The target is a DUF3024 domain-containing protein from Halopseudomonas sabulinigri.

Target sequence: MAFSEFEIKQIERAAAAFLEVRRPPAGVRHQVDLQVRINEQSIEVIELRPHHSDLSKAVESPTAKAEYVDQGQGWRVYWMPSDLEWHVYEPQPEVQSIEAFFTLVNADENACFFG

Starting minibinder: MSELHSKEYARELASELEEIEREFKENPSLSSLDDEEQEAIFRLFRRILRYSLLQDGIISREEFEKLKEKDKDGGYQGLEALLKIIEKIIKSQ

Predicted structure:
Amino acid sequence: MAFSEFEIKQIERAAAAFLEVRRPPAGVRHQVDLQVRINEQSIEVIELRPHHSDLSKAVESPTAKAEYVDQGQGWRVYWMPSDLEWHVYEPQPEVQSIEAFFTLVNADENACFFG
Amino acid sequence: MSELHSKEYARELASELEEIEREFKENPSLSSLDDEEQEAIFRLFRRILRYSLLQDGIISREEFEKLKEKDKDGGYQGLEALLKIIEKIIKSQ
């Protein structure tokens, strides 16, 4: 089931705050950028190099994922090591809010998301 | 991907990396940043490429881990290491 309109607004607000801290300056974003994508049951942090004219040709690297677990219960956290599969983030496999997810990713204490 | 497509892809990427290096050096939005901020952007770019090369089968997991370790040297040294690996792949054909 997709997120409600209320849930999407809350996620967008948290993502905007995260991007305000982490996104490259505007003049660099045509070369490299950072995005947050909202899927039906998950939120992904994506590092990318945009294509100048065709968004489907952007070079993308998924960095972190939060998957919603049960209604109102929390989020499971994933990262992508060099086997190119999503792995549970063992240092903190669950967080209680999407804001906590972005705080965790921004801190990156184990150099898993941005290392 | 066939050997011909992989070689063509590697050549296109090598050409793009040379152009990116020049663009980074000449971008006032980047060159006006302090060293720490510039390094964060270079690291972001190197991560994107490292994963892309691995996803496309151009480098192995071992090469990926070596590139990741060389990222600790930072700056253009990390980008030059990446270019050398790509050039080696092109020449091995």
């Amino acid at each position: 089931m997709a997120f409600s309109e209320f849930e999407i607004k809350q996620i967008e607000r948290a993502a905007a705050a995260f991007l305000e801290v982490r996104r490259p300056p505007a003049g660099v974003r045509h070369q490299v950028d950072l995005q947050v994508r909202i899927n039906e049951q998950s939120i992904e942090v994506i590092e990318l190099r945009p294509h100048h004219s065709d968004l489907s040709k952007a070079v993308e690297s998924p960095t972190a994922k939060a998957e919603y677990v049960d209604q109102g219960q929390g989020w499971r956290v994933y990262w992508m090591p060099s086997d190119l599969e999503w792995h549970v983030y063992e240092p903190q496999p669950e967080v209680q809010s999407i804001e906590a997810f972005f705080t965790l990713v921004n801190a990156d204490e184990n150099a898993c998301f941005f290392g | 991907m066939s050997e011909l497509h992989s070689k063509e892809y590697a050549r296109e990427l090598a050409s793009e990396l040379e152009e990116i290096e020049r663009e980074f050096k000449e971008n006032p939005s980047l060159s006006s940043l302090d060293d720490e901020e510039q390094e964060a952007i270079f690291r972001l770019f190197r991560r994107i490429l490292r994963y892309s090369l691995l996803q496309d089968g151009i480098i192995s997991r071992e090469e990926f881990e070596k590139l990741k370790e060389k990222d600790k040297d930072g700056g253009y040294q990390g980008l030059e290491a990446l270019l050398k690996i790509i050039e080696k792949i092109i020449k091995s054909q």

All structures here, and all gains, losses and neutral effects, are computed estimates rather than measurements.

The first step applies p.Arg61Tyr and p.Phe64Lys to helix 4 of the starting binder, and predicted binding is greatly reduced. Binder Arg61 hydrogen-bonds to target Ser82 and lies against the neighbouring Asp83, while binder Phe64 also rests on Ser82. The variant cannot be placed reliably on the target. A lost grip on this loop is a plausible cause, though the two substitutions cannot be judged separately. The starting design remains the current lead.

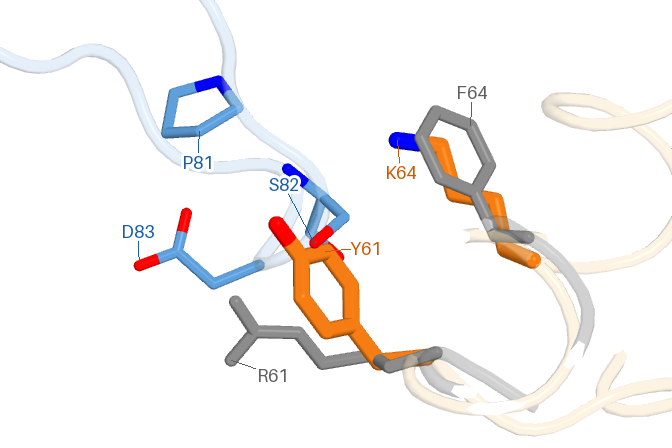
p.Arg61Tyr and p.Phe64Lys are laid onto the earlier pose near target Pro81, Ser82 and Asp83, with old side chains gray, new ones orange and target residues blue. Here and below, any dashes link polar atoms that lie close in one sampled model; only those that persist from model to model count as bonds in the text.

In helix 1, p.Glu16Val with p.Phe24Gln is expected to reduce affinity sharply. Binder Val16 reaches target Arg49, where the glutamate had no stable contact, but binder Gln24 gives up the phenylalanine's packing against target Gln31. Nearby, binder Asn27 loses its hydrogen bonds and binder Glu23 gains others. This mixed exchange does not clearly explain the drop, and the pair is set aside.

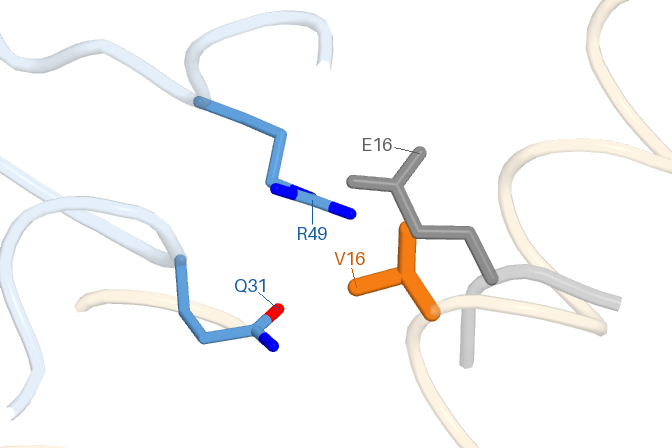
p.Glu16Val is shown with target Gln31 and Arg49, the old binder laid onto the new pose.

With p.Glu16Ala in helix 1 and p.Asp34Pro in a loop, predicted binding is improved. Binder Ala16 only grazes target Arg49, and position 34 has no lasting target contact before or after. Around them, binder Glu19 gains a salt bridge to target Arg49, binder Ile20 moves from Arg49 to target Val28, and binder Glu23 hydrogen-bonds to target His30, while binder Phe24 and Asn27 lose contacts. Alanine may favor the helix and proline may stiffen the loop, but neither can be credited alone. Both are carried forward in the current lead.

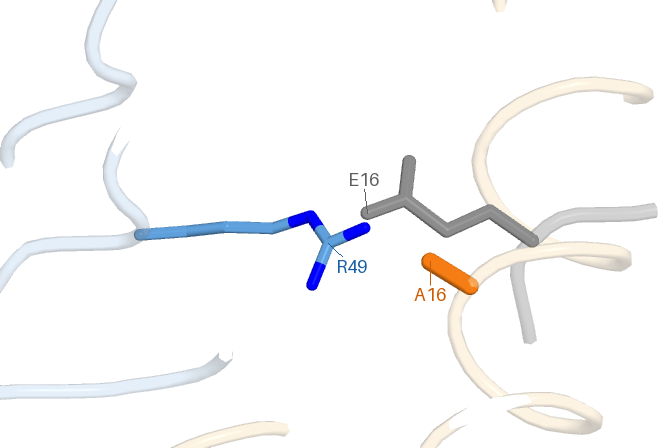
p.Glu16Ala is shown beside target Arg49, the old binder laid onto the new pose.

The substitution p.Ile41His, in helix 3, greatly reduces predicted binding. Binder Ile41 sits against target Pro25 and Val28, a nonpolar stretch of loop. Histidine touches target Pro24 and Pro25 but leaves Val28, which suggests that a polar ring suits this patch less well than a branched hydrocarbon. The isoleucine stays.

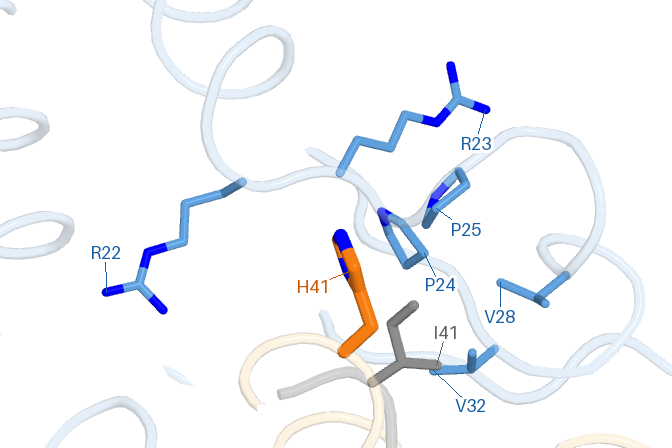
p.Ile41His is drawn among target residues including Pro24, Pro25, Val28 and Val32.

At the same position, p.Ile41Glu is expected to reduce affinity by a wide margin. Glutamate likewise meets target Pro24 and Pro25 and misses Val28, and its charge is probably costly to shield from water there. Both replacements point to a preference for a hydrophobic side chain, so the current lead stands.

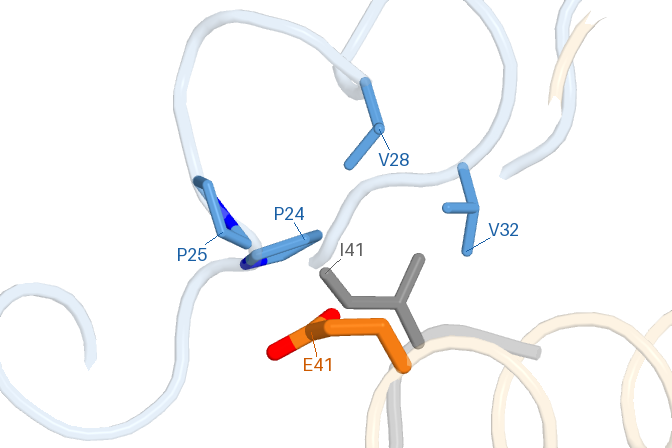
p.Ile41Glu appears with target Pro24, Pro25, Val28 and Val32.

Combining p.Glu23Pro in helix 1 with p.Leu54Gln in helix 3 reduces predicted binding. Binder Pro23 trades the glutamate's hydrogen bonds to target His30 and Gln31 for contact with target Val28. Binder Gln54 still touches target Leu84, but hydrogen-bonds to the backbone of target Ser82 where leucine packed against that residue. Proline may strain the helix, or glutamine may be a poorer partner for the target leucine. Neither is kept.

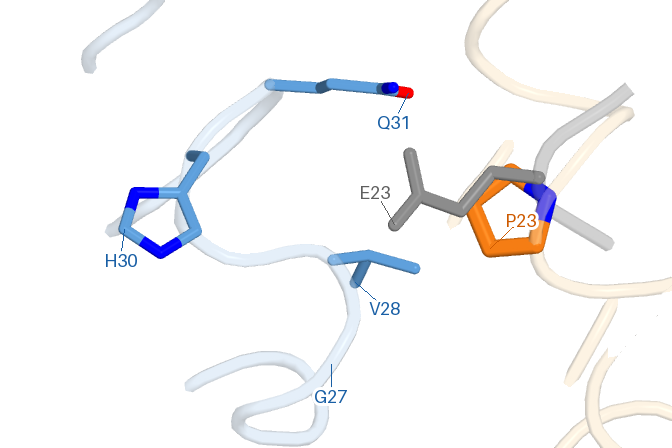
p.Glu23Pro is shown near target Gly27, Val28, His30 and Gln31.

After p.Glu65Asp in helix 4, predicted binding is essentially unchanged. The shorter acid still hydrogen-bonds to target Ser82, so either length appears to serve. The current lead keeps glutamate.

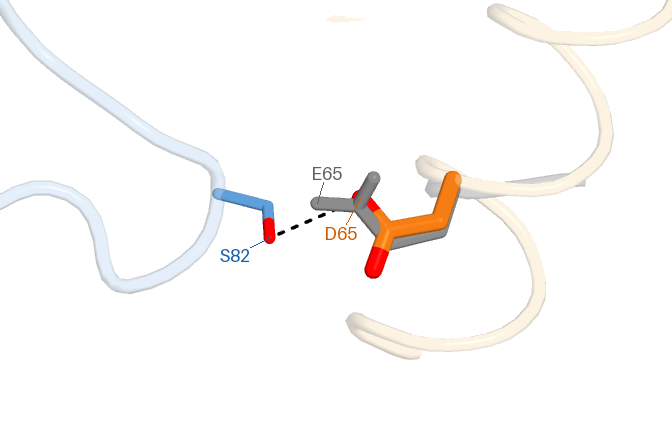
p.Glu65Asp is drawn beside target Ser82.

Pairing p.Glu65Asp with p.Lys68Arg, also in helix 4, leaves predicted binding about the same. The hydrogen bond to target Ser82 persists, and binder position 68 exchanges packing against target Gly115 for a hydrogen bond to the backbone of target Ala111. Both substitutions conserve charge, which may be why they are tolerated. They are not carried forward.

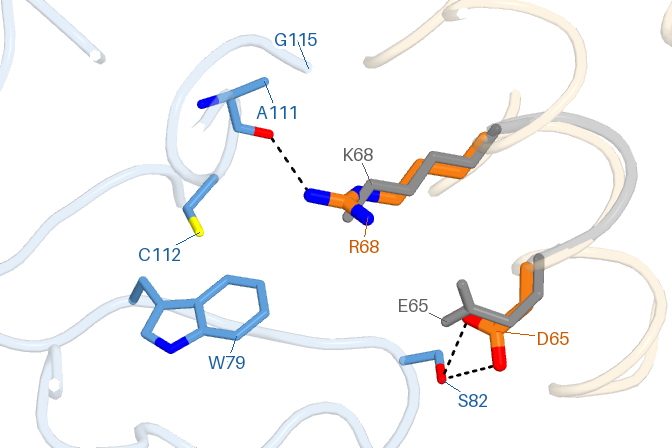
p.Lys68Arg and p.Glu65Asp appear with target Trp79, Ser82, Ala111, Cys112 and Gly115.

The next step introduces p.Glu19Asn in helix 1 and p.Arg47Trp in helix 3, and predicted binding is severely reduced. In the current lead, binder Glu19 engages target Gln31 and Arg49. Binder Arg47 forms a salt bridge with target Glu47, hydrogen-bonds to the backbone of target Phe113 and lies along Phe114. The variant has no trustworthy bound arrangement. Removing both charges, or adding a bulky indole, could account for this, and the pair is dropped.

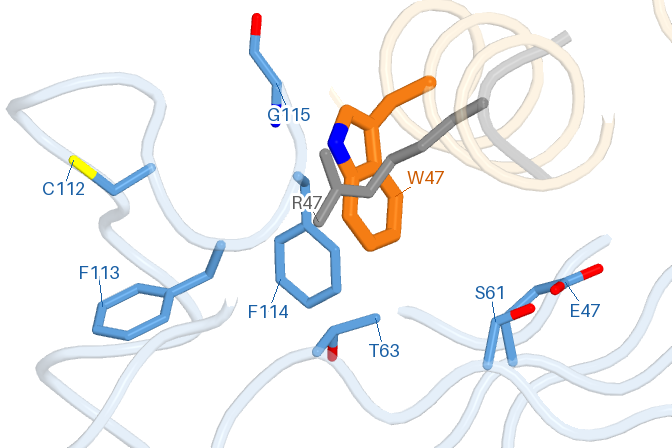
p.Arg47Trp is shown among target residues including Glu47, Phe113, Phe114 and Gly115.

Together, p.Arg47His and p.Ile48Val in helix 3 are expected to reduce affinity greatly. Binder His47 hydrogen-bonds to target Glu47 and touches target Thr63, Phe114 and Gly115, but lacks the salt bridge and the backbone hydrogen bond. Binder Ile48 spans target Val32, Glu47, Leu48 and Val59, whereas the smaller valine meets only target Glu47 and Arg49. Lost charge and thinner nonpolar packing may both contribute. The current lead is retained.

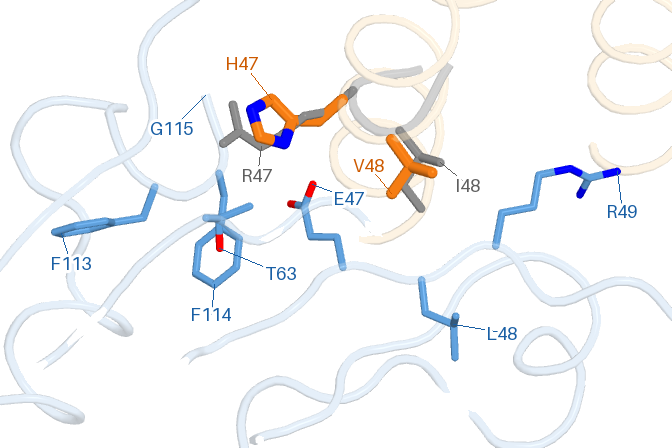
p.Arg47His and p.Ile48Val are drawn with target residues including Glu47, Leu48, Arg49 and Phe114.

When p.Phe45Pro in helix 3 accompanies p.Arg61Tyr in helix 4, predicted binding is strongly reduced. Binder Phe45 normally covers target Val32 and Arg49, and binder Arg61 holds target Ser82 and Asp83. The variant's placement is too uncertain to assign contacts. Proline could distort the main contact helix, and tyrosine lacks arginine's charge, but neither is tested alone. Both are discarded.

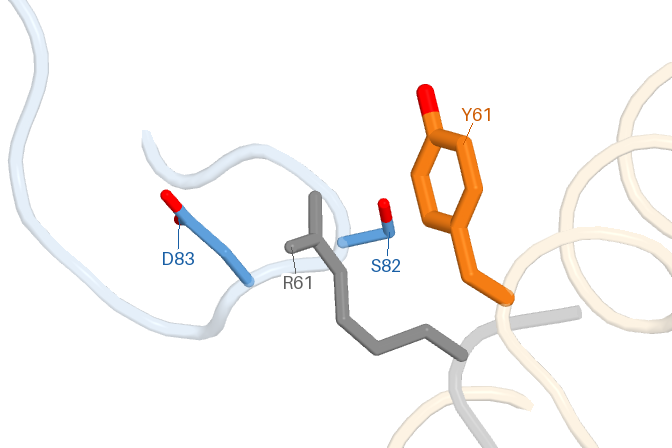
p.Arg61Tyr appears next to target Ser82 and Asp83.

Introducing p.Leu54Glu and p.Gln55Glu into helix 3 is expected to reduce affinity steeply. Both original residues touch target Leu84, with the leucine also meeting target Ser82 and the glutamine hydrogen-bonding to the backbone of target Glu60. No dependable complex emerges for the variant. Adjacent acids probably suit this surface poorly, given its nonpolar leucine and the nearby target Glu60 and Asp83. The current lead stays.

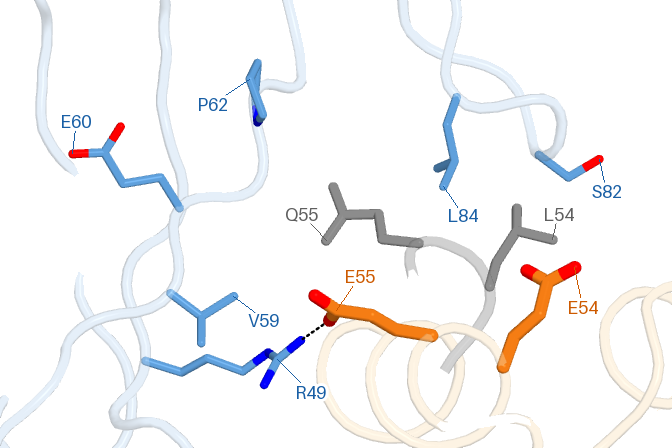
p.Leu54Glu and p.Gln55Glu are shown with target residues including Glu60, Ser82 and Leu84.

On its own, p.Arg47Ser greatly reduces predicted binding. Serine hydrogen-bonds to target Glu47, but makes no salt bridge and no longer reaches target Phe113 or Phe114. Binder Ile20 and Ile41 also come away from target Val28. This step isolates binder Arg47, which is kept. Its length and positive charge seem to matter, a reading consistent with the tryptophan and histidine variants.

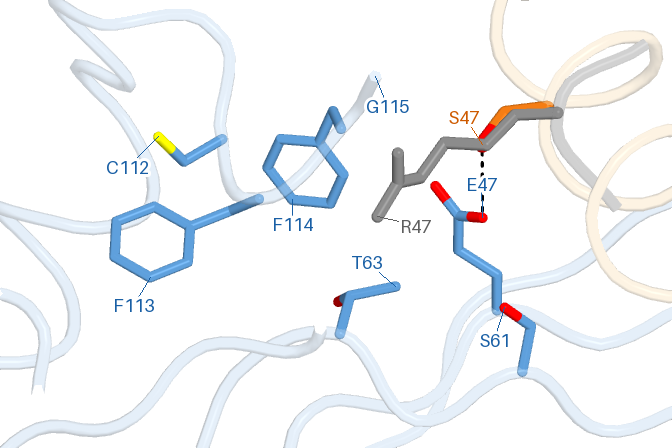
p.Arg47Ser is drawn among target residues including Glu47, Thr63, Phe113 and Phe114.

With the charge reversal p.Glu23Lys in helix 1, predicted binding is effectively unchanged. Lysine gives up the hydrogen bonds to target His30 and Gln31 and merely brushes target Gly27. Those bonds appear dispensable, or are offset as other contacts rearrange, with binder Phe24 reaching target Val28 and binder Phe45 reaching target Gln31. The current lead keeps glutamate.

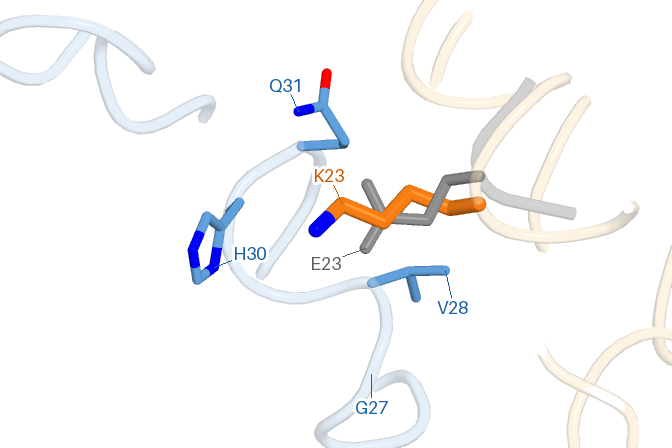
p.Glu23Lys appears near target Gly27, Val28, His30 and Gln31.

In helix 3, p.Leu44Met is expected to enhance affinity. Methionine lies against target Pro24, Val32 and Glu47, just as leucine does, so the contacts alone do not explain the gain. Its longer, more flexible side chain may fit that space more closely. The salt bridge from binder Glu19 to target Arg49 disappears, suggesting that it is not essential. This variant becomes the current lead.

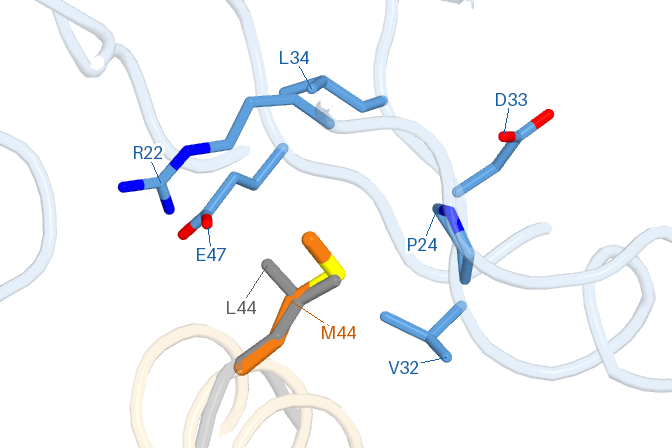
p.Leu44Met is shown with target residues including Pro24, Val32, Leu34 and Glu47.

The loop substitution p.Leu33Tyr sharply reduces predicted binding. Binder Leu33 only skims target Pro25, whereas tyrosine packs against it. Elsewhere, binder Ile48 and Arg61 gain contacts, while binder Ile20 leaves target Val28. These changes offer no clear reason for so large a drop, and the leucine is retained.

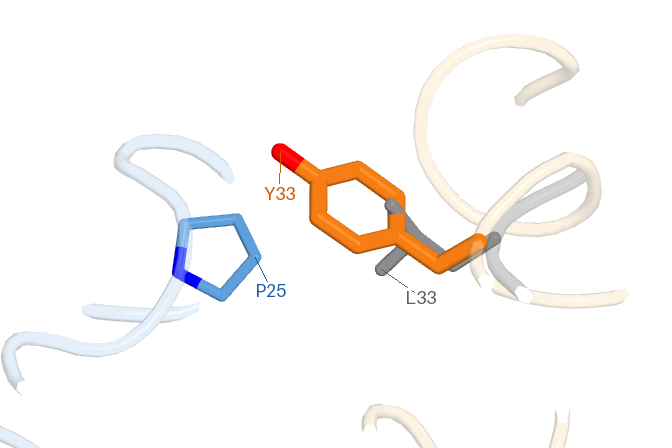
p.Leu33Tyr is drawn beside target Pro25.

The best design overall carries p.Glu16Ala, p.Asp34Pro and p.Leu44Met. Its predicted binding is greatly improved over the start, and its interface is modelled with confidence.

Final sequence: MSELHSKEYARELASALEEIEREFKENPSLSSLPDEEQEAIFRMFRRILRYSLLQDGIISREEFEKLKEKDKDGGYQGLEALLKIIEKIIKSQ

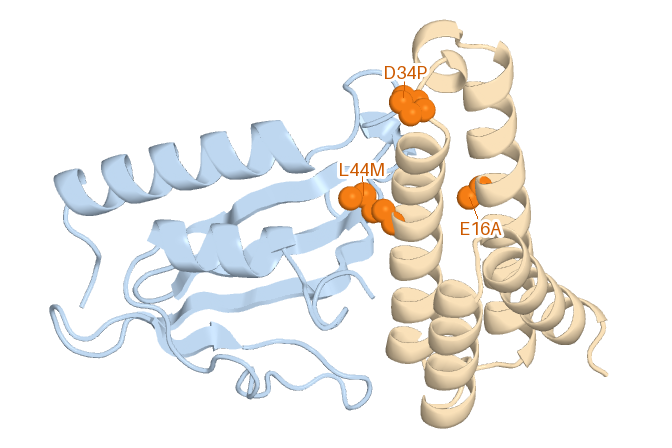
The whole final complex shows the target in pale blue and the binder in pale orange, with the side chains from p.Glu16Ala, p.Asp34Pro and p.Leu44Met as orange spheres.

The predictions favor an interface centred on binder helix 3. The clearest preferences are arginine at 47, pairing with target Glu47 and reaching Phe114, hydrophobic isoleucine at 41 against target Pro25 and Val28, and methionine over leucine at 44. Binder Phe45, Ile48 and Leu54 extend the packing, and binder Arg61 and Phe64 hold target Ser82, although the evidence for keeping these comes from paired substitutions. Binder Leu30, Arg50 and Tyr51 also contact the target but are untested.

Away from this core, the predictions favor binder Ala16 and Pro34 as a pair, and tolerate lysine at 23, aspartate at 65 and, alongside that aspartate, arginine at 68. They argue against polar residues at 41, replacing the arginine at 47 and tyrosine at 33. With less certainty about the individual cause, they also disfavor acids at 54 and 55, tyrosine at 61 and proline within the contact helices.